# Nanobody design against a barstar domain protein

A tryptophan in a glycine-rich loop marked the binding site on this target, a barstar (barnase inhibitor) domain-containing protein from Oxalobacteraceae. The binder was a 115-residue nanobody. All structures and outcomes were computed, by comparing predicted interfaces, and none was measured.

Target sequence: MKTYQLDCSQISLEDHFWQLYLETVRPDGAEYFGRNLSAFRDAVSGGGPGWPGECRITVVNTENLQRREEQFFSGFQRIARELAEYSGVSIVFE

Starting nanobody: QVQLQESGGGLVQPGGSLRLSCAASGSVSSILFMGWYRQPPGKQREWVATINKIGRTSYADSVKGRFAISRDNAKNTVYLQMNDLKPEDTAVYYCNAGVGSEKSWGQGTQVTVSS

Predicted complex (target, then binder):
């Protein structure tokens, strides 16, 4: 099973987070990925553009992102919890 | 190793309906999701609809309200019910399935919506 680390130490905005995701994971269909939470949910749960395959993703150093993009970060955490039961993608926050 | 076989494509008038089928065989217990992409003439393949392991469905905005994906677990078959078809729905429709870190694809079935 593949593992990825998303180090958010230099990340304070949603679009920068998506860029980090795409550069780190290099998922199938990356050039067509919609760069939003809905697109991410579709990718992970249903194999749309941006699907990372079966994997574990560790997200670290999220203080700036959480402060600057509170609504986005809360939504991402909610989606991560939802996906844990059926998607083959485990997302852990440290 | 999952093999996918599509059927149900054809020629239909605008406003008409078609039902596509995709039968899965092989290591079917490993499937995380099944769904449909389509490739319109001269365009890149685009996502249409997915149904996952727990039965959650998702749709591209262009087909919401008109297309419905469903699954028959006893037959390992996924269906795409396409209603109110429009000329822009003309495409080769491909079934896919997600297994591990890869997608399996069918050979495609042609849908043509023409007046």

Residues were numbered sequentially along each chain, not by an antibody scheme. Every edit was in the binder, and each design was made from and compared with the parent, the best design up to that point.

1. L32P/S58I/G100D changed all three CDRs. L32 had grazed target W51, S58 had grazed target D42, and G100 had formed a backbone-to-backbone hydrogen bond with target E54. The modelled interaction became much weaker, with no reliable pose. Proline may have distorted CDR1, or aspartate may have been repelled by target E54.

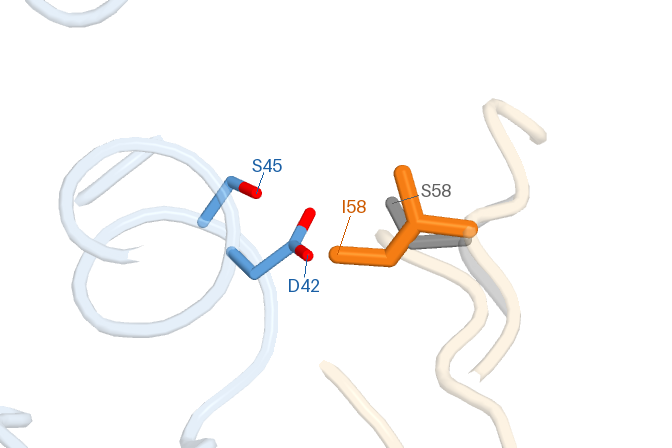
S58I overlaid on the parent's pose near target D42 and S45, with the old side chain gray, the new one orange and target residues blue. These views use one predicted model apiece and draw its polar contacts as dashes; some don't hold up in repeat predictions, and the text doesn't count them.

2. F33V/S101V altered F33 in CDR1, which had packed against target G46, G47 and W51, and S101 in CDR3, which had brushed target W51, G53 and E54. The modelled interaction weakened, and the binder could not be placed confidently. Glycines leave backbone exposed for a flat ring to cover, which valine probably could not do.

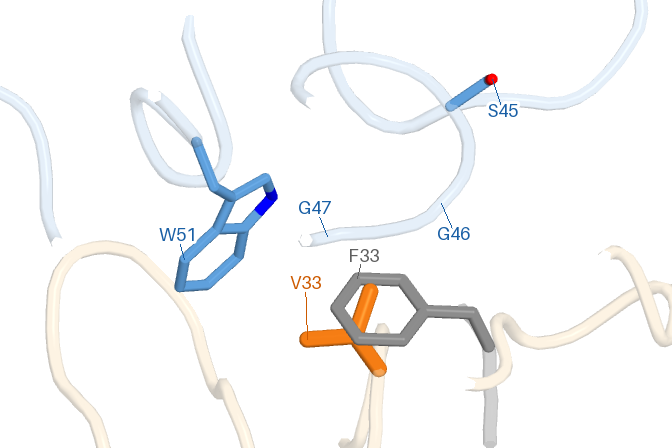
F33V with target S45, G46, G47 and W51.

3. L32M/S101G/E102M replaced residues lying lightly against target W51, with S101 also near target G53 and E54. The result was a weaker modelled interaction and an uncertain pose. Such faint contacts did not explain the loss, though glycine may have loosened CDR3.

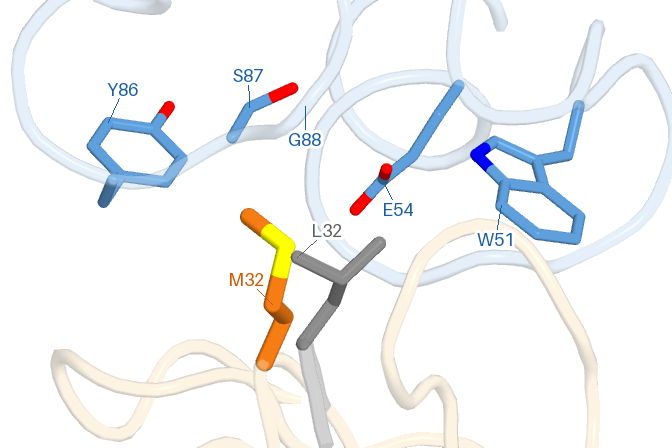
L32M with target W51, E54 and Y86.

4. T50Q/S58Y/K103N involved T50 in CDR2, which had packed on target G46 and hydrogen-bonded to its backbone, and S58, at the edge of target D42. K103 in CDR3 had made a salt bridge with target D28, bonded to the target G47 backbone and packed on target G47 and W51. The modelled interaction weakened sharply, leaving no dependable pose. Short, neutral asparagine could not replace the salt bridge, and the larger CDR2 residues may have added crowding.

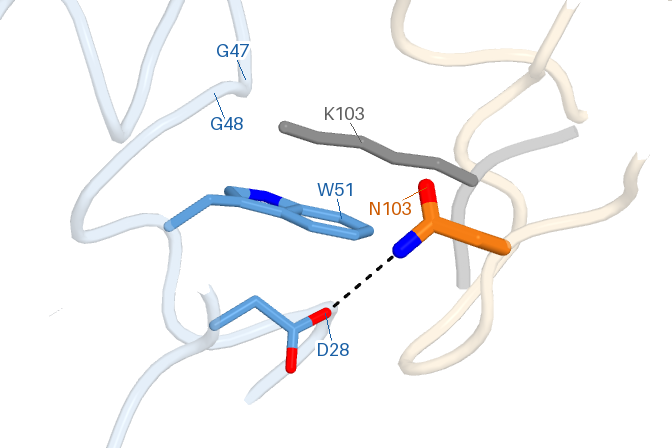
K103N with target D28, G47 and W51.

5. G100R/S101N/K103R reworked CDR3, where G100 had bonded to the target E54 backbone, S101 had skimmed that residue, and K103 had engaged target D28, G47 and W51. The modelled interaction grew stronger, and this design became the parent. Both arginines kept their predecessors' contacts. N101 packed on target E54 and hydrogen-bonded to its backbone, while binder S58 settled against target D42. The new bond and the added positive charge near acidic residues could both have helped.

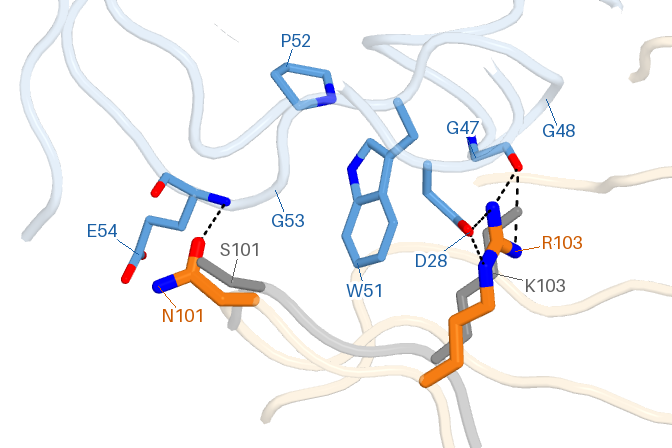
K103R and S101N with target D28, G47, W51 and E54.

6. F33L/N52L/I54R replaced the ring over the target's glycine loop and two CDR2 residues. In the parent, N52 had hydrogen-bonded to the target S45 backbone and I54 had packed on target Y86. A far weaker modelled interaction followed, without a credible pose. Leucine offered neither a flat face at 33 nor a hydrogen-bonding side chain at 52, and either loss may have mattered.

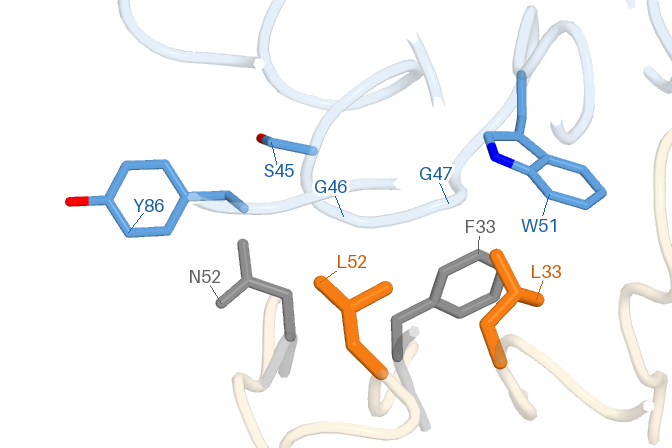
F33L and N52L with target S45, G46, W51 and Y86.

7. L32S/F33L/S58N changed L32, loosely touching target S45, W51, Y86 and S87, and F33, lying on target G46, G47 and W51. S58 had packed on and hydrogen-bonded to target D42. The modelled interaction was much weaker and the placement unresolved. Loss of the ring was again a plausible cause, though not an isolated one.

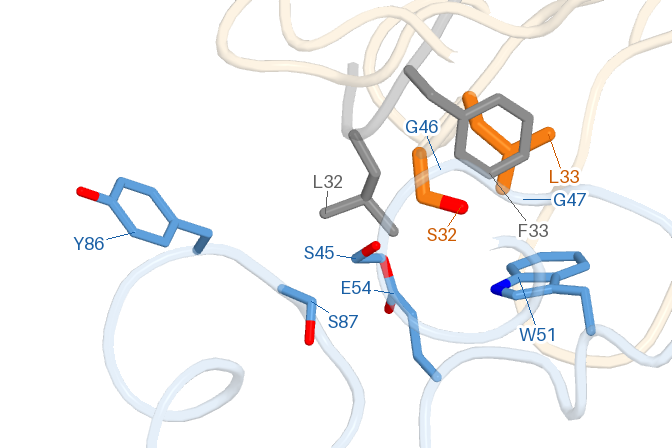
F33L and L32S with target G46, G47, W51 and Y86.

8. V99E/R100K edited V99, barely in contact with target W51, and R100, bonded through its backbone to target E54. The modelled interaction dropped steeply, and no pose was trustworthy. Lysine preserved the positive charge, so suspicion fell more on the new glutamate, facing an already acidic site.

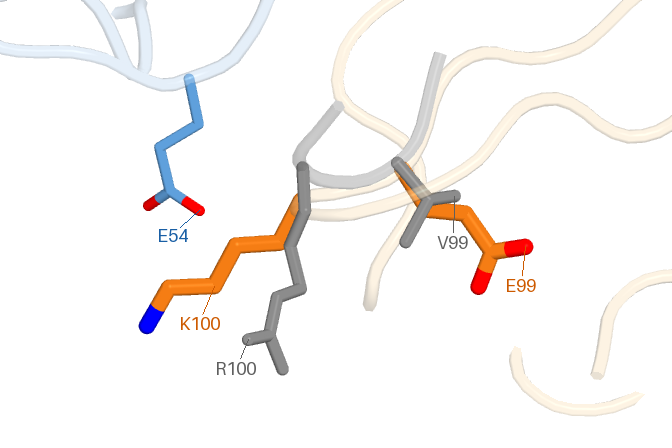
R100K and V99E with target E54.

9. N52K/N101S exchanged asparagines that had hydrogen-bonded to the backbone of target S45 and E54, respectively. This left the modelled interaction far weaker, with no firm pose. The starting design had accommodated S101, so the long, charged lysine at 52 seemed the likelier source of so large a loss.

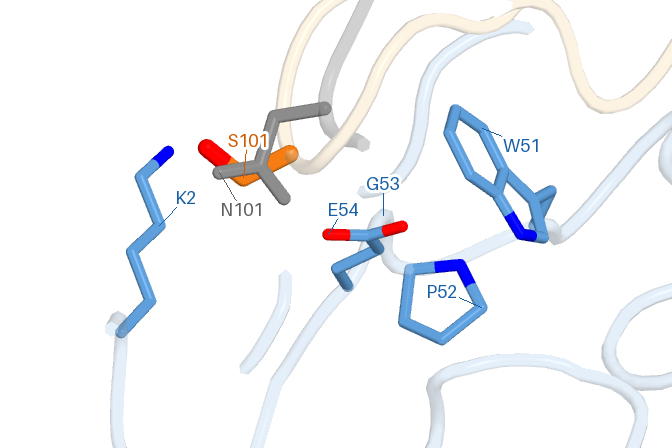
N101S with target W51, G53 and E54.

10. L32F/N101G/E102S changed L32 and E102, both marginal contacts of target W51, and N101, which had packed on and bonded to target E54. The modelled interaction weakened. F32 packed against target E54, S87 and G88, but G101 only grazed target E54 and S102 stayed marginal. Binder R100 lost its bond to target E54, and binder R56 its salt bridge with target E82. The added packing apparently did not repay those losses.

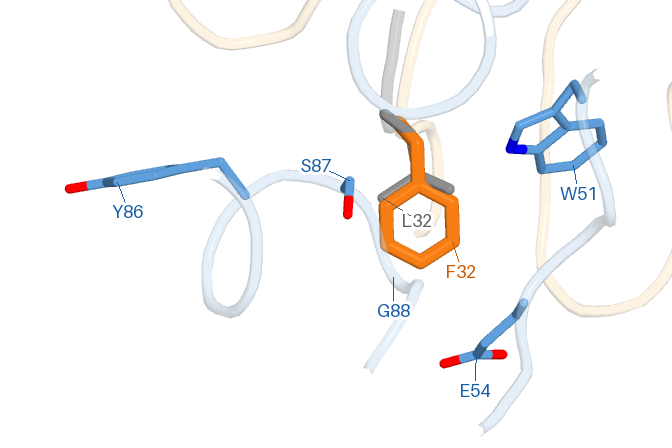
L32F with target W51, E54, S87 and G88.

11. F33V/T50H altered two residues that had rested on target G46, with F33 also covering target G47 and W51. The modelled interaction became much weaker, and the binder found no convincing position. Valine probably left a gap while histidine crowded the same loop.

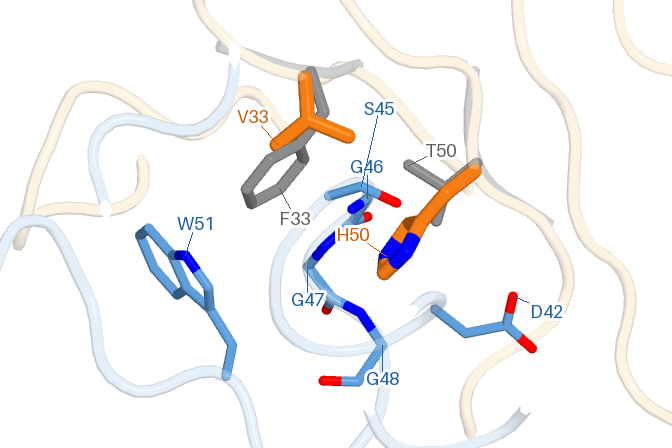
F33V and T50H overlaid on the parent's pose, with target G46, G47 and W51.

12. T50Y/I54F put aromatic rings where T50 had met target G46 and I54 had met target Y86. A large weakening of the modelled interaction resulted, with the pose in doubt. Tyrosine may have been too big for the space against the target backbone.

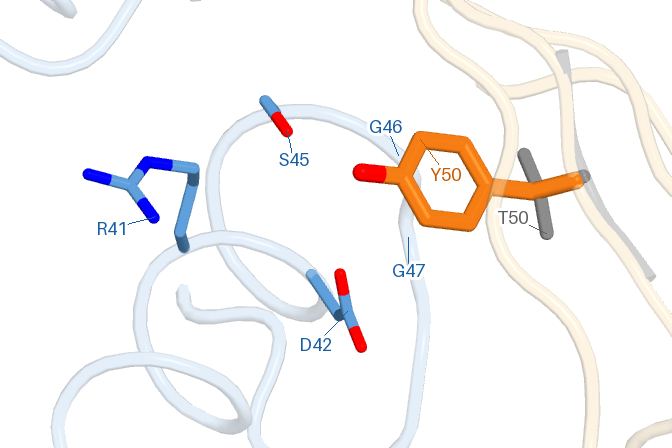
T50Y overlaid on the parent's pose, with target D42, S45 and G46.

13. T50I/E102D replaced T50, hydrogen-bonded to target G46, and shortened E102, which had just reached target W51. The modelled interaction was again far weaker, and no pose stood out. Isoleucine removed the hydroxyl and added bulk, suggesting that even modest growth here was costly, though E102D could have contributed.

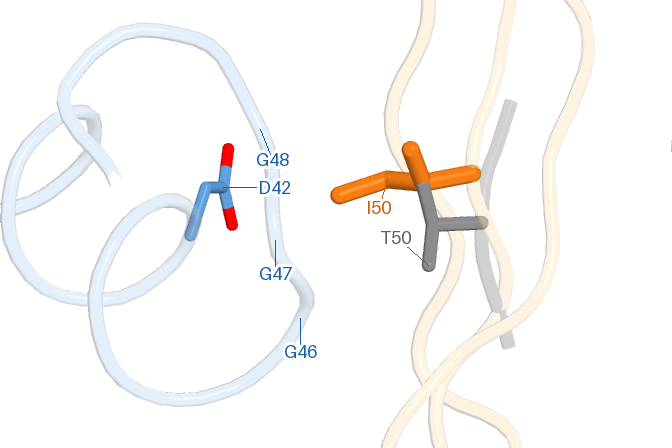
T50I with target D42, G46 and G47.

14. T50L/I54L/S58Y changed the CDR2 residues that had contacted target G46, Y86 and D42, respectively. The modelled interaction weakened greatly and lacked a reliable pose. Added bulk at 50 and 58 may have held the binder off the target.

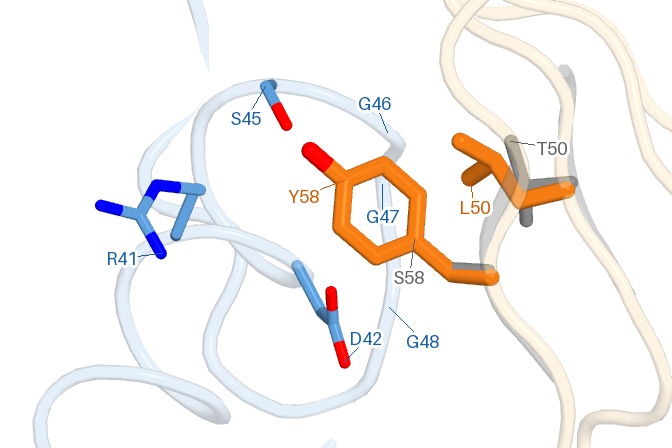
T50L and S58Y overlaid on the parent's pose, with target D42, S45 and G46.

15. L32V/T50A shortened L32, lightly touching target W51 and Y86, and T50, bonded to the target G46 backbone. The modelled interaction strengthened, making this the new parent. V32 grazed target W51 and G88, and A50 still packed on target G46. Binder S58 lost its hold on target D42, but binder framework residue W47 gained a hydrogen bond to the target G46 backbone. Small size thus seemed to matter more at 50 than the hydroxyl, although L32V may have shared the credit.

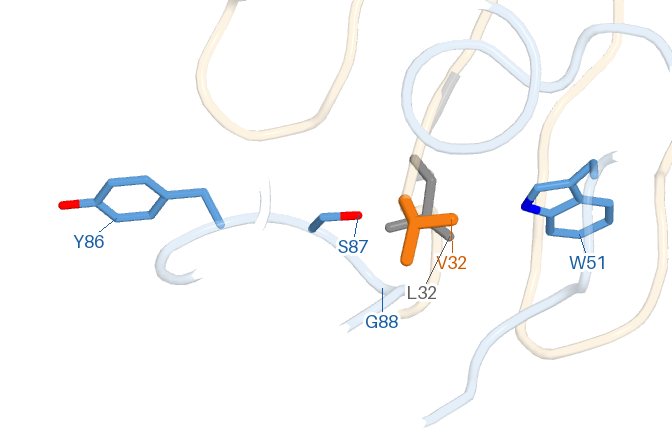
L32V with target W51, Y86, S87 and G88.

16. K53S/R56G removed two positive charges from CDR2. K53 had brushed target Y86, while R56 had formed a salt bridge with target E82 but sat close to the like-charged target R41. The modelled interaction became stronger, and both edits were carried forward. S53 lightly touched target Y86 and S87, and G56 made no lasting contact. Binder V32 now packed on target Y86 and hydrogen-bonded to it through its own backbone, and binder N52 bonded to the target S45 backbone. Less repulsion and bulk may have allowed a closer fit.

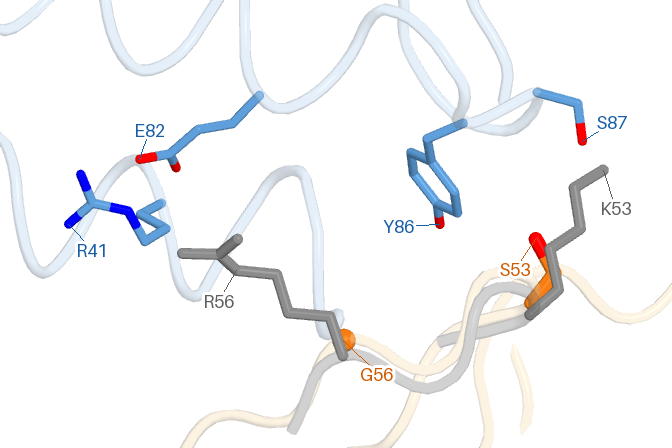
R56G and K53S with target R41, E82, Y86 and S87.

17. V32F/G98V enlarged V32, which had bonded to target Y86 and packed on target Y86 and G88, and G98, a faint contact of target W51 in CDR3. The modelled interaction fell off sharply, with no confident placement. Phenylalanine may have outgrown the space, or valine may have strained a loop that needed glycine.

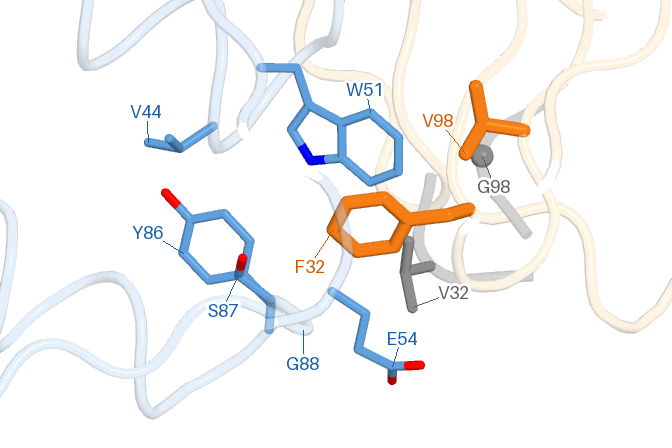
V32F and G98V with target W51, Y86 and G88.

18. S58W/E102H replaced S58, barely reaching target D42 and G46, and E102, barely reaching target W51. The modelled interaction came out much weaker. W58 hydrogen-bonded to target S45 and packed on target S45 and L83, while H102 remained peripheral. Binder V32, however, lost its contacts with target Y86 and G88, suggesting that the large ring had shifted the binder.

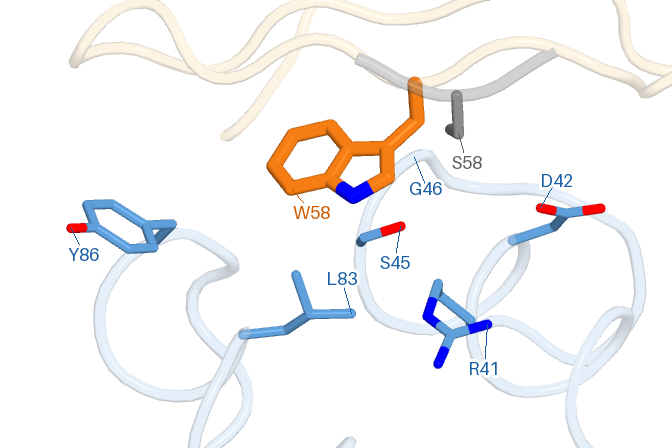
S58W with target D42, S45 and L83.

19. S53V/G98S changed S53, at the fringe of target Y86 and S87, and G98, at the fringe of target W51. The modelled interaction weakened markedly, and the pose was indeterminate. The old contacts offered little explanation, but a need for glycine at 98 would fit both this design and design 17.

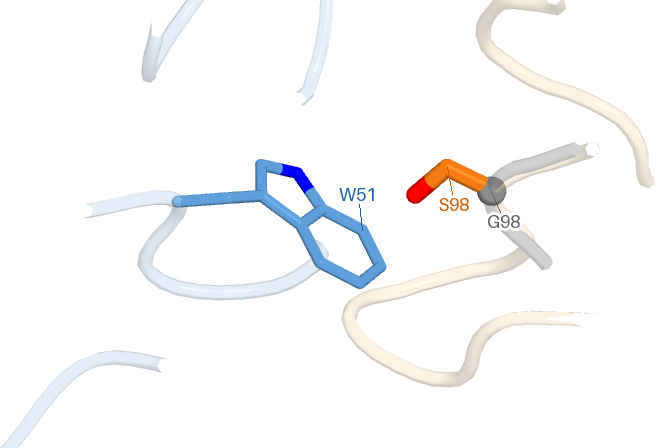
G98S overlaid on the parent's pose, with target W51.

Design 16 was the best overall, carrying L32V/T50A/K53S/R56G/G100R/S101N/K103R. Its modelled interaction was far stronger than the starting design's, and its predicted interface was moderately confident.

Final nanobody: QVQLQESGGGLVQPGGSLRLSCAASGSVSSIVFMGWYRQPPGKQREWVAAINSIGGTSYADSVKGRFAISRDNAKNTVYLQMNDLKPEDTAVYYCNAGVRNERSWGQGTQVTVSS

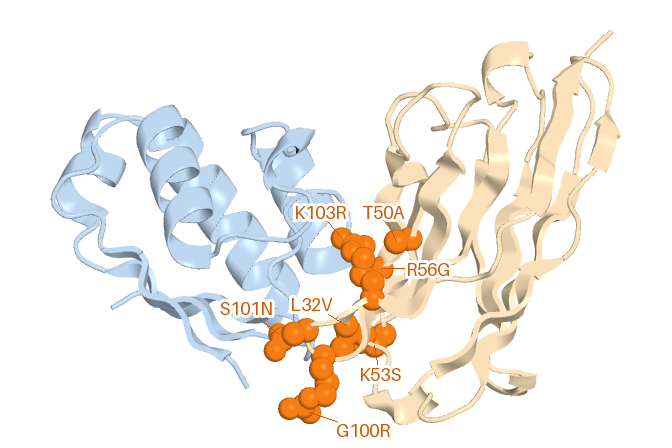
The final complex, with the target pale blue, the binder pale orange and side chains that differ from the start as orange spheres.

The predictions favored a close fit around the target's glycine loop and W51, although edits always came in groups, so single-position preferences remained inferences. On the binder, this meant a flat aromatic F33 over target G46, G47 and W51, a small A50 against target G46, and framework Y37 and W47 bonding to the loop's backbone. Long, positive R103 reached target D28, while binder R100 and N101 bonded to the target E54 backbone. Compact, hydrophobic binder V32 and I54 packed on target Y86, and polar binder N52 bonded to the target S45 backbone.

The predictions also favored small, neutral residues at binder positions 53 and 56, even at the cost of a salt bridge. They argued against losing the ring at 33, enlarging 50 or 58, replacing G98, or adding acidic residues at 99 or 100.